Side-chain replacements in a minibinder for a Ferrimonas CBS domain protein

The target was a CBS domain-containing protein from Ferrimonas.

Target sequence: MTRFQKVADYMHPPKVVLAPTQTITDALAIMQQSQAGWAPVVDSRNQLVGVLTEHDLLIDLWCCDYRPSMDLTVQELMQQQVVALSPRDLIRDLAEQICIDVEQVYPTSVMGRATALCSLSLKERVRQSKPAKPHQYPVVENGQLVGTMSRHDLLRALSPLYGESVAKAS

Starting design, a 72-residue minibinder: GMSIEEIVEEVIRIANELKYEFKYGNDEETFKELLQEFFKYADELYERGYEDELIYYYYDLVIVIIYKRENQ

Folding the sequences together gives this model.
Amino acid sequence: MTRFQKVADYMHPPKVVLAPTQTITDALAIMQQSQAGWAPVVDSRNQLVGVLTEHDLLIDLWCCDYRPSMDLTVQELMQQQVVALSPRDLIRDLAEQICIDVEQVYPTSVMGRATALCSLSLKERVRQSKPAKPHQYPVVENGQLVGTMSRHDLLRALSPLYGESVAKAS
Amino acid sequence: GMSIEEIVEEVIRIANELKYEFKYGNDEETFKELLQEFFKYADELYERGYEDELIYYYYDLVIVIIYKRENQ
Repeated sequence: MTRFQKVADYMHPPKVVLAPTQTITDALAIMQQSQAGWAPVVDSRNQLVGVLTEHDLLIDLWCCDYRPSMDLTVQELMQQQVVALSPRDLIRDLAEQICIDVEQVYPTSVMGRATALCSLSLKERVRQSKPAKPHQYPVVENGQLVGTMSRHDLLRALSPLYGESVAKAS
Repeated sequence: GMSIEEIVEEVIRIANELKYEFKYGNDEETFKELLQEFFKYADELYERGYEDELIYYYYDLVIVIIYKRENQ
């Protein structure tokens, strides 16, 4: 049985949206108040220009200094190369992409499990896991932010293939 | 009810049973029942706002299993 579920059917309104000109202090406060570990960044025209995670903030503090800078902005720390979804993307195509990504990161070579552990250094494992750590995707239409979608939303979208309830819309 | 730790343990257990059934099992009803139980606990963690890299790893594992089973 085949279902043509779309990202639009399971996406949510953004919980937190940041501007690139906001200070890191203000952005962190907004994200903490909303319990959001991830936020899209949009310009004054609602065009997606990046994403910011709490992880990005922690890495910057530890690598550069422990003192917070009142003048650092979201634009200076945000991730600018962001994979975004379209509302019209099919859930099965997103699941296929995740399947491909997992196989590229988790080597299943002919040498097996022991070879995979020996072939990856700690630095390489950290580096490869960072791009896969974003657990949410911005959803955009003509560059405009229209929603967000998480791994949990994808999981819920796949549940009707095995007979249970339709995920609730936000 | 269950603590978050107990729910996480169930998510992990069921994901591993799904992996076993995907590789070695042939019982469609057992597989379906495991998936339904997995979704129940995943929804509970979502409603409690629990986010963790370990849980997301198991979500991805189950997504891969579902996709591969559908596309054989």

Every structure and outcome described here came from computational prediction, and none was measured in an experiment.

In the presence of V64S, predicted binding to the target appeared enhanced over the starting design. Val64, in the binder's third helix, had rested against target Cys99 and Val102, and serine kept both contacts. Elsewhere, binder Gln36 began to pack against target Tyr162. A smaller, unbranched side chain may have let the helix settle more comfortably, although the contacts alone did not establish this. The variant became the current lead.

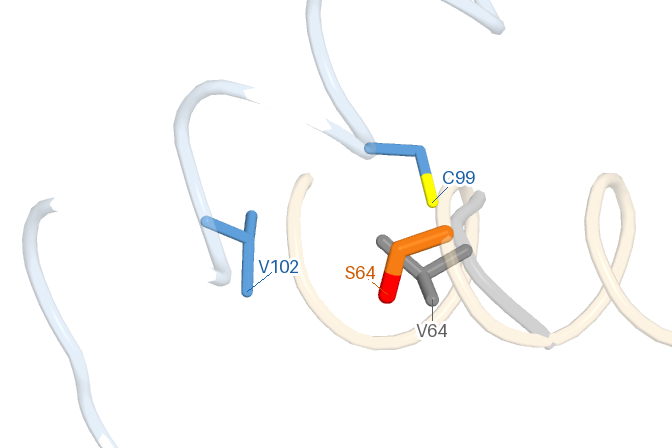
V64S beside target Cys99 and Val102, with the old side chain in gray, the new one in orange and target residues in blue. Here and below, any dashes link polar atoms that lie close in one sampled model; some don't hold up in repeat predictions, and the text doesn't count them.

The binder was next modified through F38Y, and its predicted affinity fell. Both rings at this second-helix position lay against target Leu155, but in the variant, binder Ser64 lost touch with target Val102. Tyrosine adds a hydroxyl that is costly to bury without a hydrogen-bonding partner, which may have made it a poorer neighbor for leucine. Phe38 was retained.

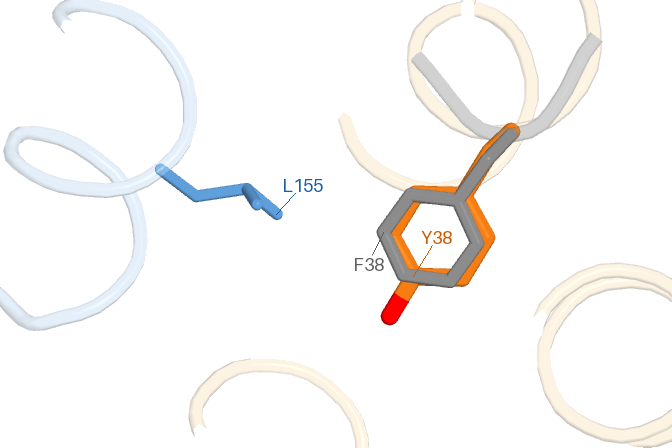
F38Y with target Leu155.

When Y67F was assessed, the variant performed like the current lead in the prediction. Tyr67, in the third helix, had covered target Ala95, Glu96 and Cys99 and formed a hydrogen bond to Glu96. Phenylalanine gave up that bond but kept the packing, suggesting that the ring mattered more than its hydroxyl. Binder Gln36 also shifted from target Tyr162 to Gly163, while binder Ile66 gained contact with Tyr162. The replacement was not adopted.

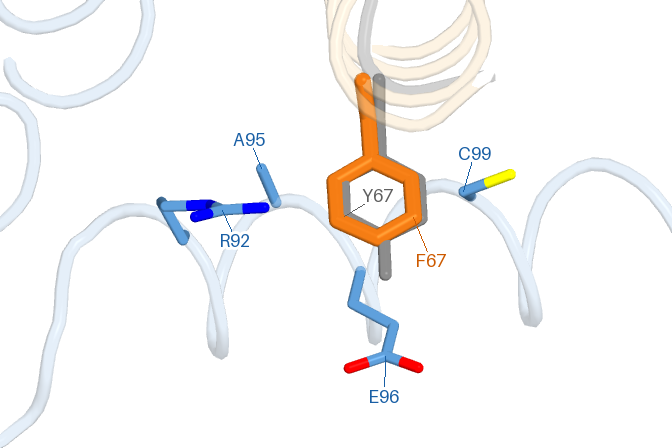
Y67F with target Arg92, Ala95, Glu96 and Cys99.

Should the binder carry F31L, the prediction indicated, its affinity would hold steady. Neither phenylalanine nor leucine made a lasting contact with the target from this second-helix position, so exchanging one hydrophobic group for another plausibly mattered little. Binder Gln36 stopped packing against target Tyr162, at no evident cost. Phe31 stayed.

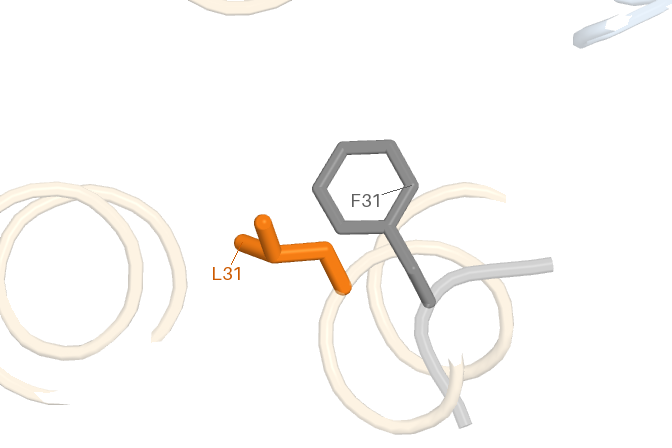
F31L, with no target residue near enough to be drawn.

With Q36I present, modelled binding appeared unaffected. Gln36, in the second helix, had leaned on target Tyr162, whereas isoleucine found no consistent partner. That contact therefore seemed dispensable, and was unlikely to account by itself for the earlier gain from V64S. The current lead was unchanged.

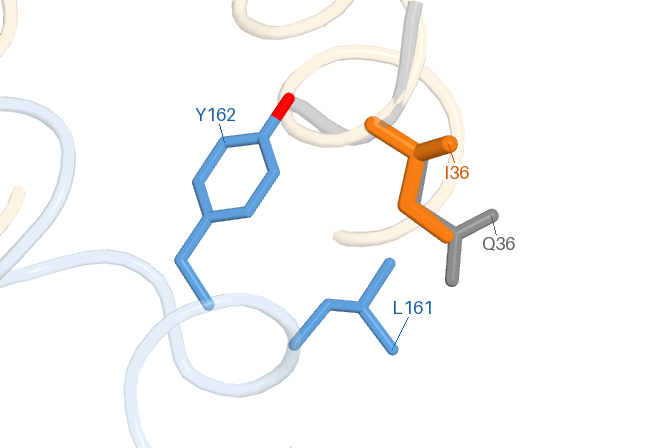
Q36I with target Leu161 and Tyr162.

The replacement E51L left the computed affinity where it was. Glu51, in a binder loop, had only grazed target Gln136, and leucine brushed just as lightly against target Gln35 and Gly37. With so little engagement, neither a charge nor a hydrophobic surface appeared to offer an advantage. Glu51 was kept.

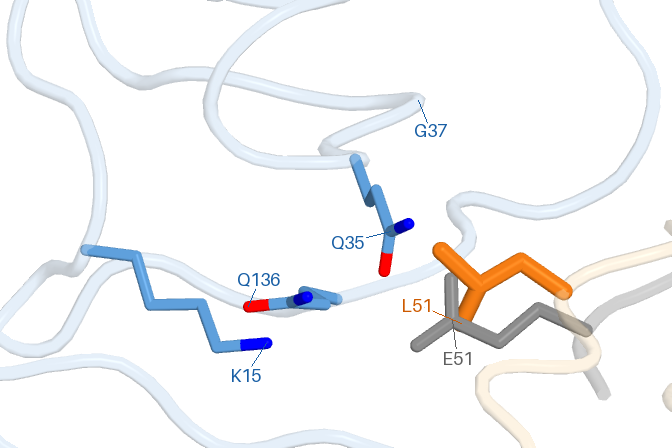
E51L with target Lys15, Gln35, Gly37 and Gln136.

On assessment of L35A, the variant was predicted to outperform the current lead. Leu35, in the second helix, had packed against target Leu161, while alanine lay against Tyr162 instead. Binder Phe31 and Ile66 also gained contact with Tyr162, and binder Glu70 with Leu161. Trimming the leucine probably made room for this end of the target helix to nestle among several binder side chains. The variant, carrying V64S and L35A, became the current lead.

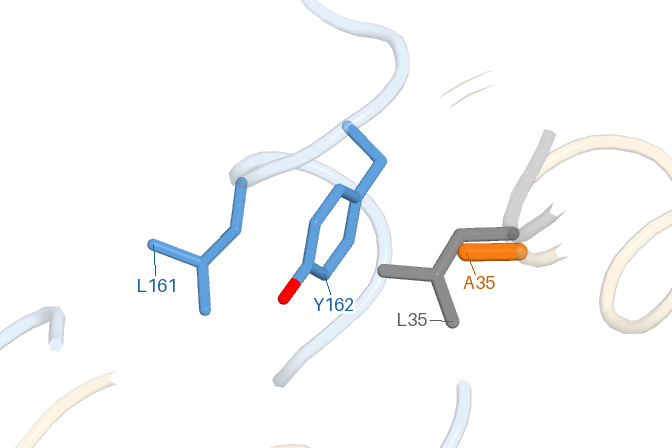
L35A with target Leu161 and Tyr162.

Were the binder to carry A42L, its affinity was expected to fall sharply. Ala42, in the second helix, had sat close enough to target His152 to form a hydrogen bond through its own backbone. Leucine pressed against His152 and Leu155, but that bond disappeared, as did the contact between binder Tyr59 and His152. The added bulk probably acted as a wedge where the two proteins needed to approach closely. Ala42 was retained.

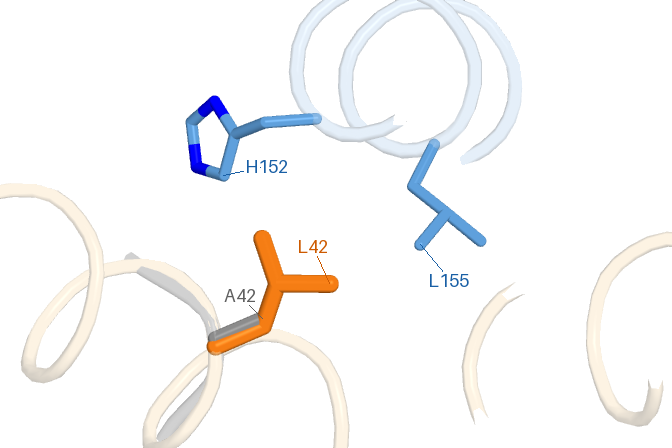
A42L with target His152 and Leu155.

In the presence of Y67R, predicted binding appeared greatly diminished. Arginine formed a salt bridge with target Glu96, but abandoned the contacts that tyrosine had made with Ala95 and Cys99. Binder Asp60 also came away from target Ile98. Pairing opposite charges apparently could not compensate for removing a flat ring from this partly nonpolar patch. The variant was set aside.

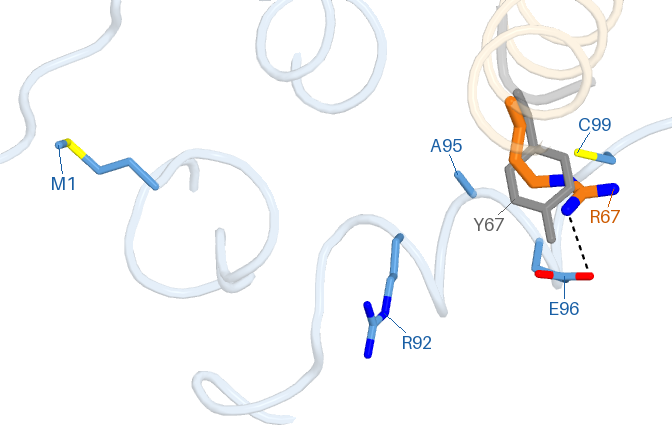
Y67R with target Met1, Arg92, Ala95, Glu96 and Cys99.

The binder was again modified through Y67F, now alongside L35A, and its predicted affinity held steady. As before, phenylalanine preserved the packing on target Ala95, Glu96 and Cys99 without the hydrogen bond to Glu96. Set beside the arginine result, this supported the inference that covering the patch mattered more than a polar bond to the glutamate. Tyr67 remained in place.

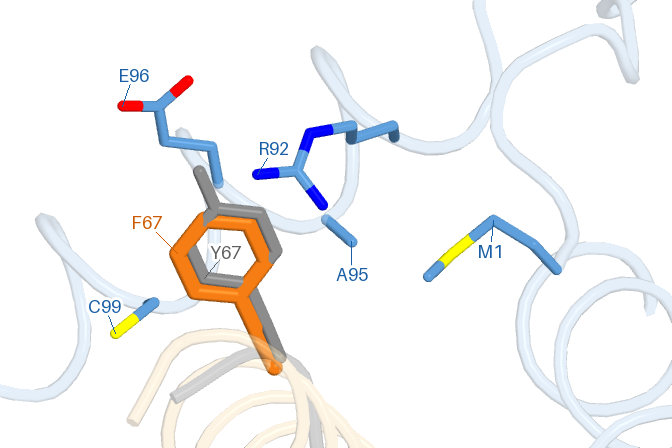
Y67F with target Met1, Arg92, Ala95, Glu96 and Cys99.

When F39Y was assessed, the variant underperformed the current lead in the prediction. Phe39, in the second helix, had reached along the target helix to Leu155, Leu158, Ser159 and Tyr162. Tyrosine held on to Leu155 and Ser159 but lost Leu158 and Tyr162. The hydroxyl may have kept the ring from seating fully on this mostly hydrophobic surface. Phe39 was kept.

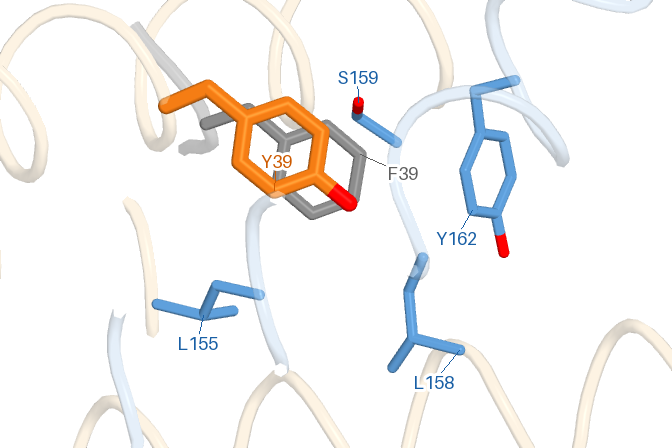
F39Y with target Leu155, Leu158, Ser159 and Tyr162.

Should the binder carry S64A, its affinity was predicted to stay about the same. Alanine touched target Cys99 and Val102 just as serine had. The serine hydroxyl thus seemed unnecessary, and the earlier advantage over valine was more plausibly a matter of small size than of polarity. Ser64 stayed in the current lead.

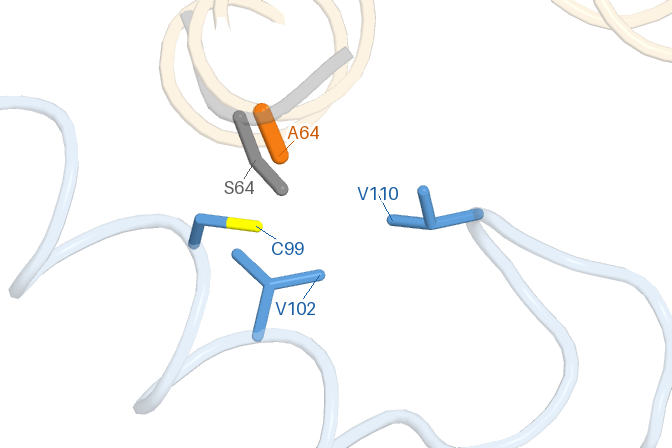
S64A with target Cys99, Val102 and Val110.

With Y57K present, computed binding appeared unaffected. Although position 57 lay in the third helix, which supplied much of the interface, neither tyrosine nor lysine engaged the target consistently. This probably explained why so large a change in chemistry was tolerated. The replacement was not carried forward.

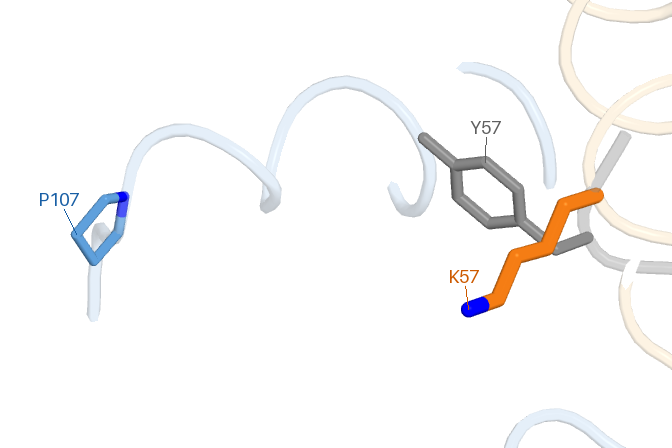
Y57K with target Pro107.

Through D60K the binder underwent a charge reversal, and its predicted affinity fell steeply. Asp60, in the third helix, had packed against target Ile98 and Arg151 and formed a salt bridge with the arginine. The variant could not be placed reliably on the target, so its contacts were unknown. A likely explanation was that lysine both removed the salt bridge and brought a positive charge up to Arg151. Asp60 was retained.

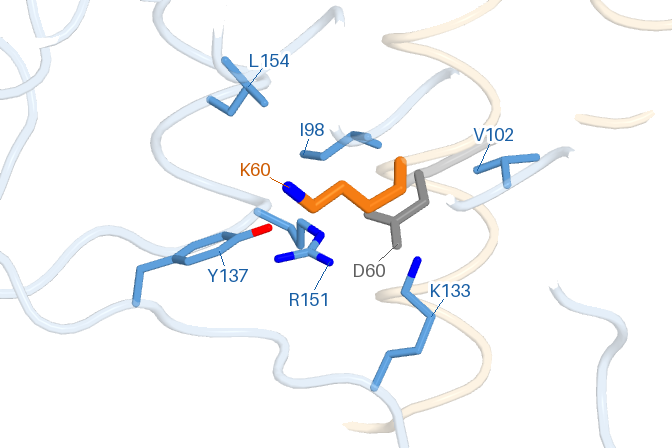
D60K, with the variant laid onto the earlier design's pose, among target Ile98, Val102, Lys133, Tyr137, Arg151 and Leu154.

On assessment of Y67K, the variant was predicted to perform far below the current lead. No trustworthy binding arrangement emerged, leaving nothing to compare with the contacts of tyrosine on target Ala95, Glu96 and Cys99. Lysine and arginine had now both fared badly where phenylalanine was tolerated, suggesting that a flexible, positively charged chain was a poor substitute for an aromatic ring, even beside a glutamate. Tyr67 was kept.

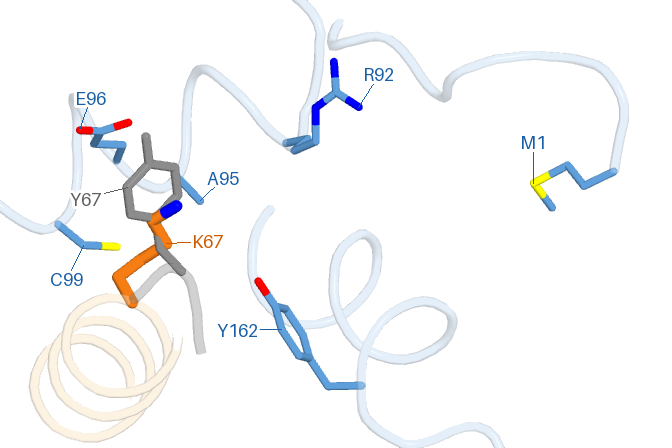
Y67K with target Met1, Arg92, Ala95, Glu96, Cys99 and Tyr162.

Were the binder to carry Y56N, its affinity was expected to rise. Tyr56, in the third helix, had rested against target His135 and Arg151. Asparagine kept the contact with Arg151 and formed a hydrogen bond to the backbone of His135, while binder Glu51 gained a hydrogen bond to target Gln136. A compact amide may have suited this polar target loop better than a bulky ring, allowing both bonds to form. The variant became the current lead.

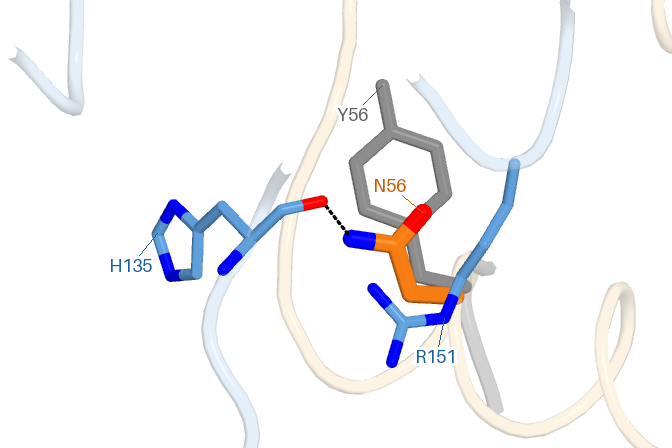
Y56N with target His135 and Arg151.

The best design overall combined V64S, L35A and Y56N. It was predicted to bind far better than the starting design, and its interface was modelled with confidence.

Final design: GMSIEEIVEEVIRIANELKYEFKYGNDEETFKELAQEFFKYADELYERGYEDELINYYYDLVISIIYKRENQ

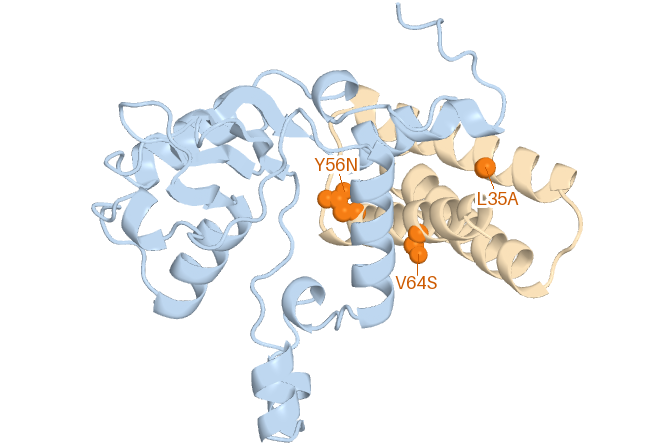
The whole final complex, with the target in pale blue, the binder in pale orange and the side chains that differ from the start as orange spheres.

Against this target, the predictions favored hydrophobic packing from the binder's second and third helices. Phenylalanine was preferred to tyrosine at binder positions 38 and 39, both against target Leu155. Position 67 called for an aromatic ring, either tyrosine or phenylalanine, over target Ala95, Glu96 and Cys99. Binder Ile63 lay among target Ala95, Ile98, Leu154, Leu155 and Leu158, although its importance was never tested by replacement.

Among the polar contacts, the predictions favored aspartate at binder position 60, which paired with target Arg151 and Lys133 in the final design, and asparagine at position 56, bonded to the backbone of target His135. Binder Asp43 also formed a hydrogen bond to target His152, and binder Lys68 a salt bridge with target Glu103, but neither was varied. Binder positions 31, 36, 51 and 57 each tolerated the replacement tried.

Where the surfaces came close, small side chains were favored: alanine at binder position 35 beside target Tyr162, alanine at 42 beside target His152, and serine or alanine at 64 against target Cys99 and Val102. The predictions argued against extra bulk at those sites, against hydroxyls on the rings at 38 and 39, and strongly against leucine at 42 or a positive charge at 60 or 67.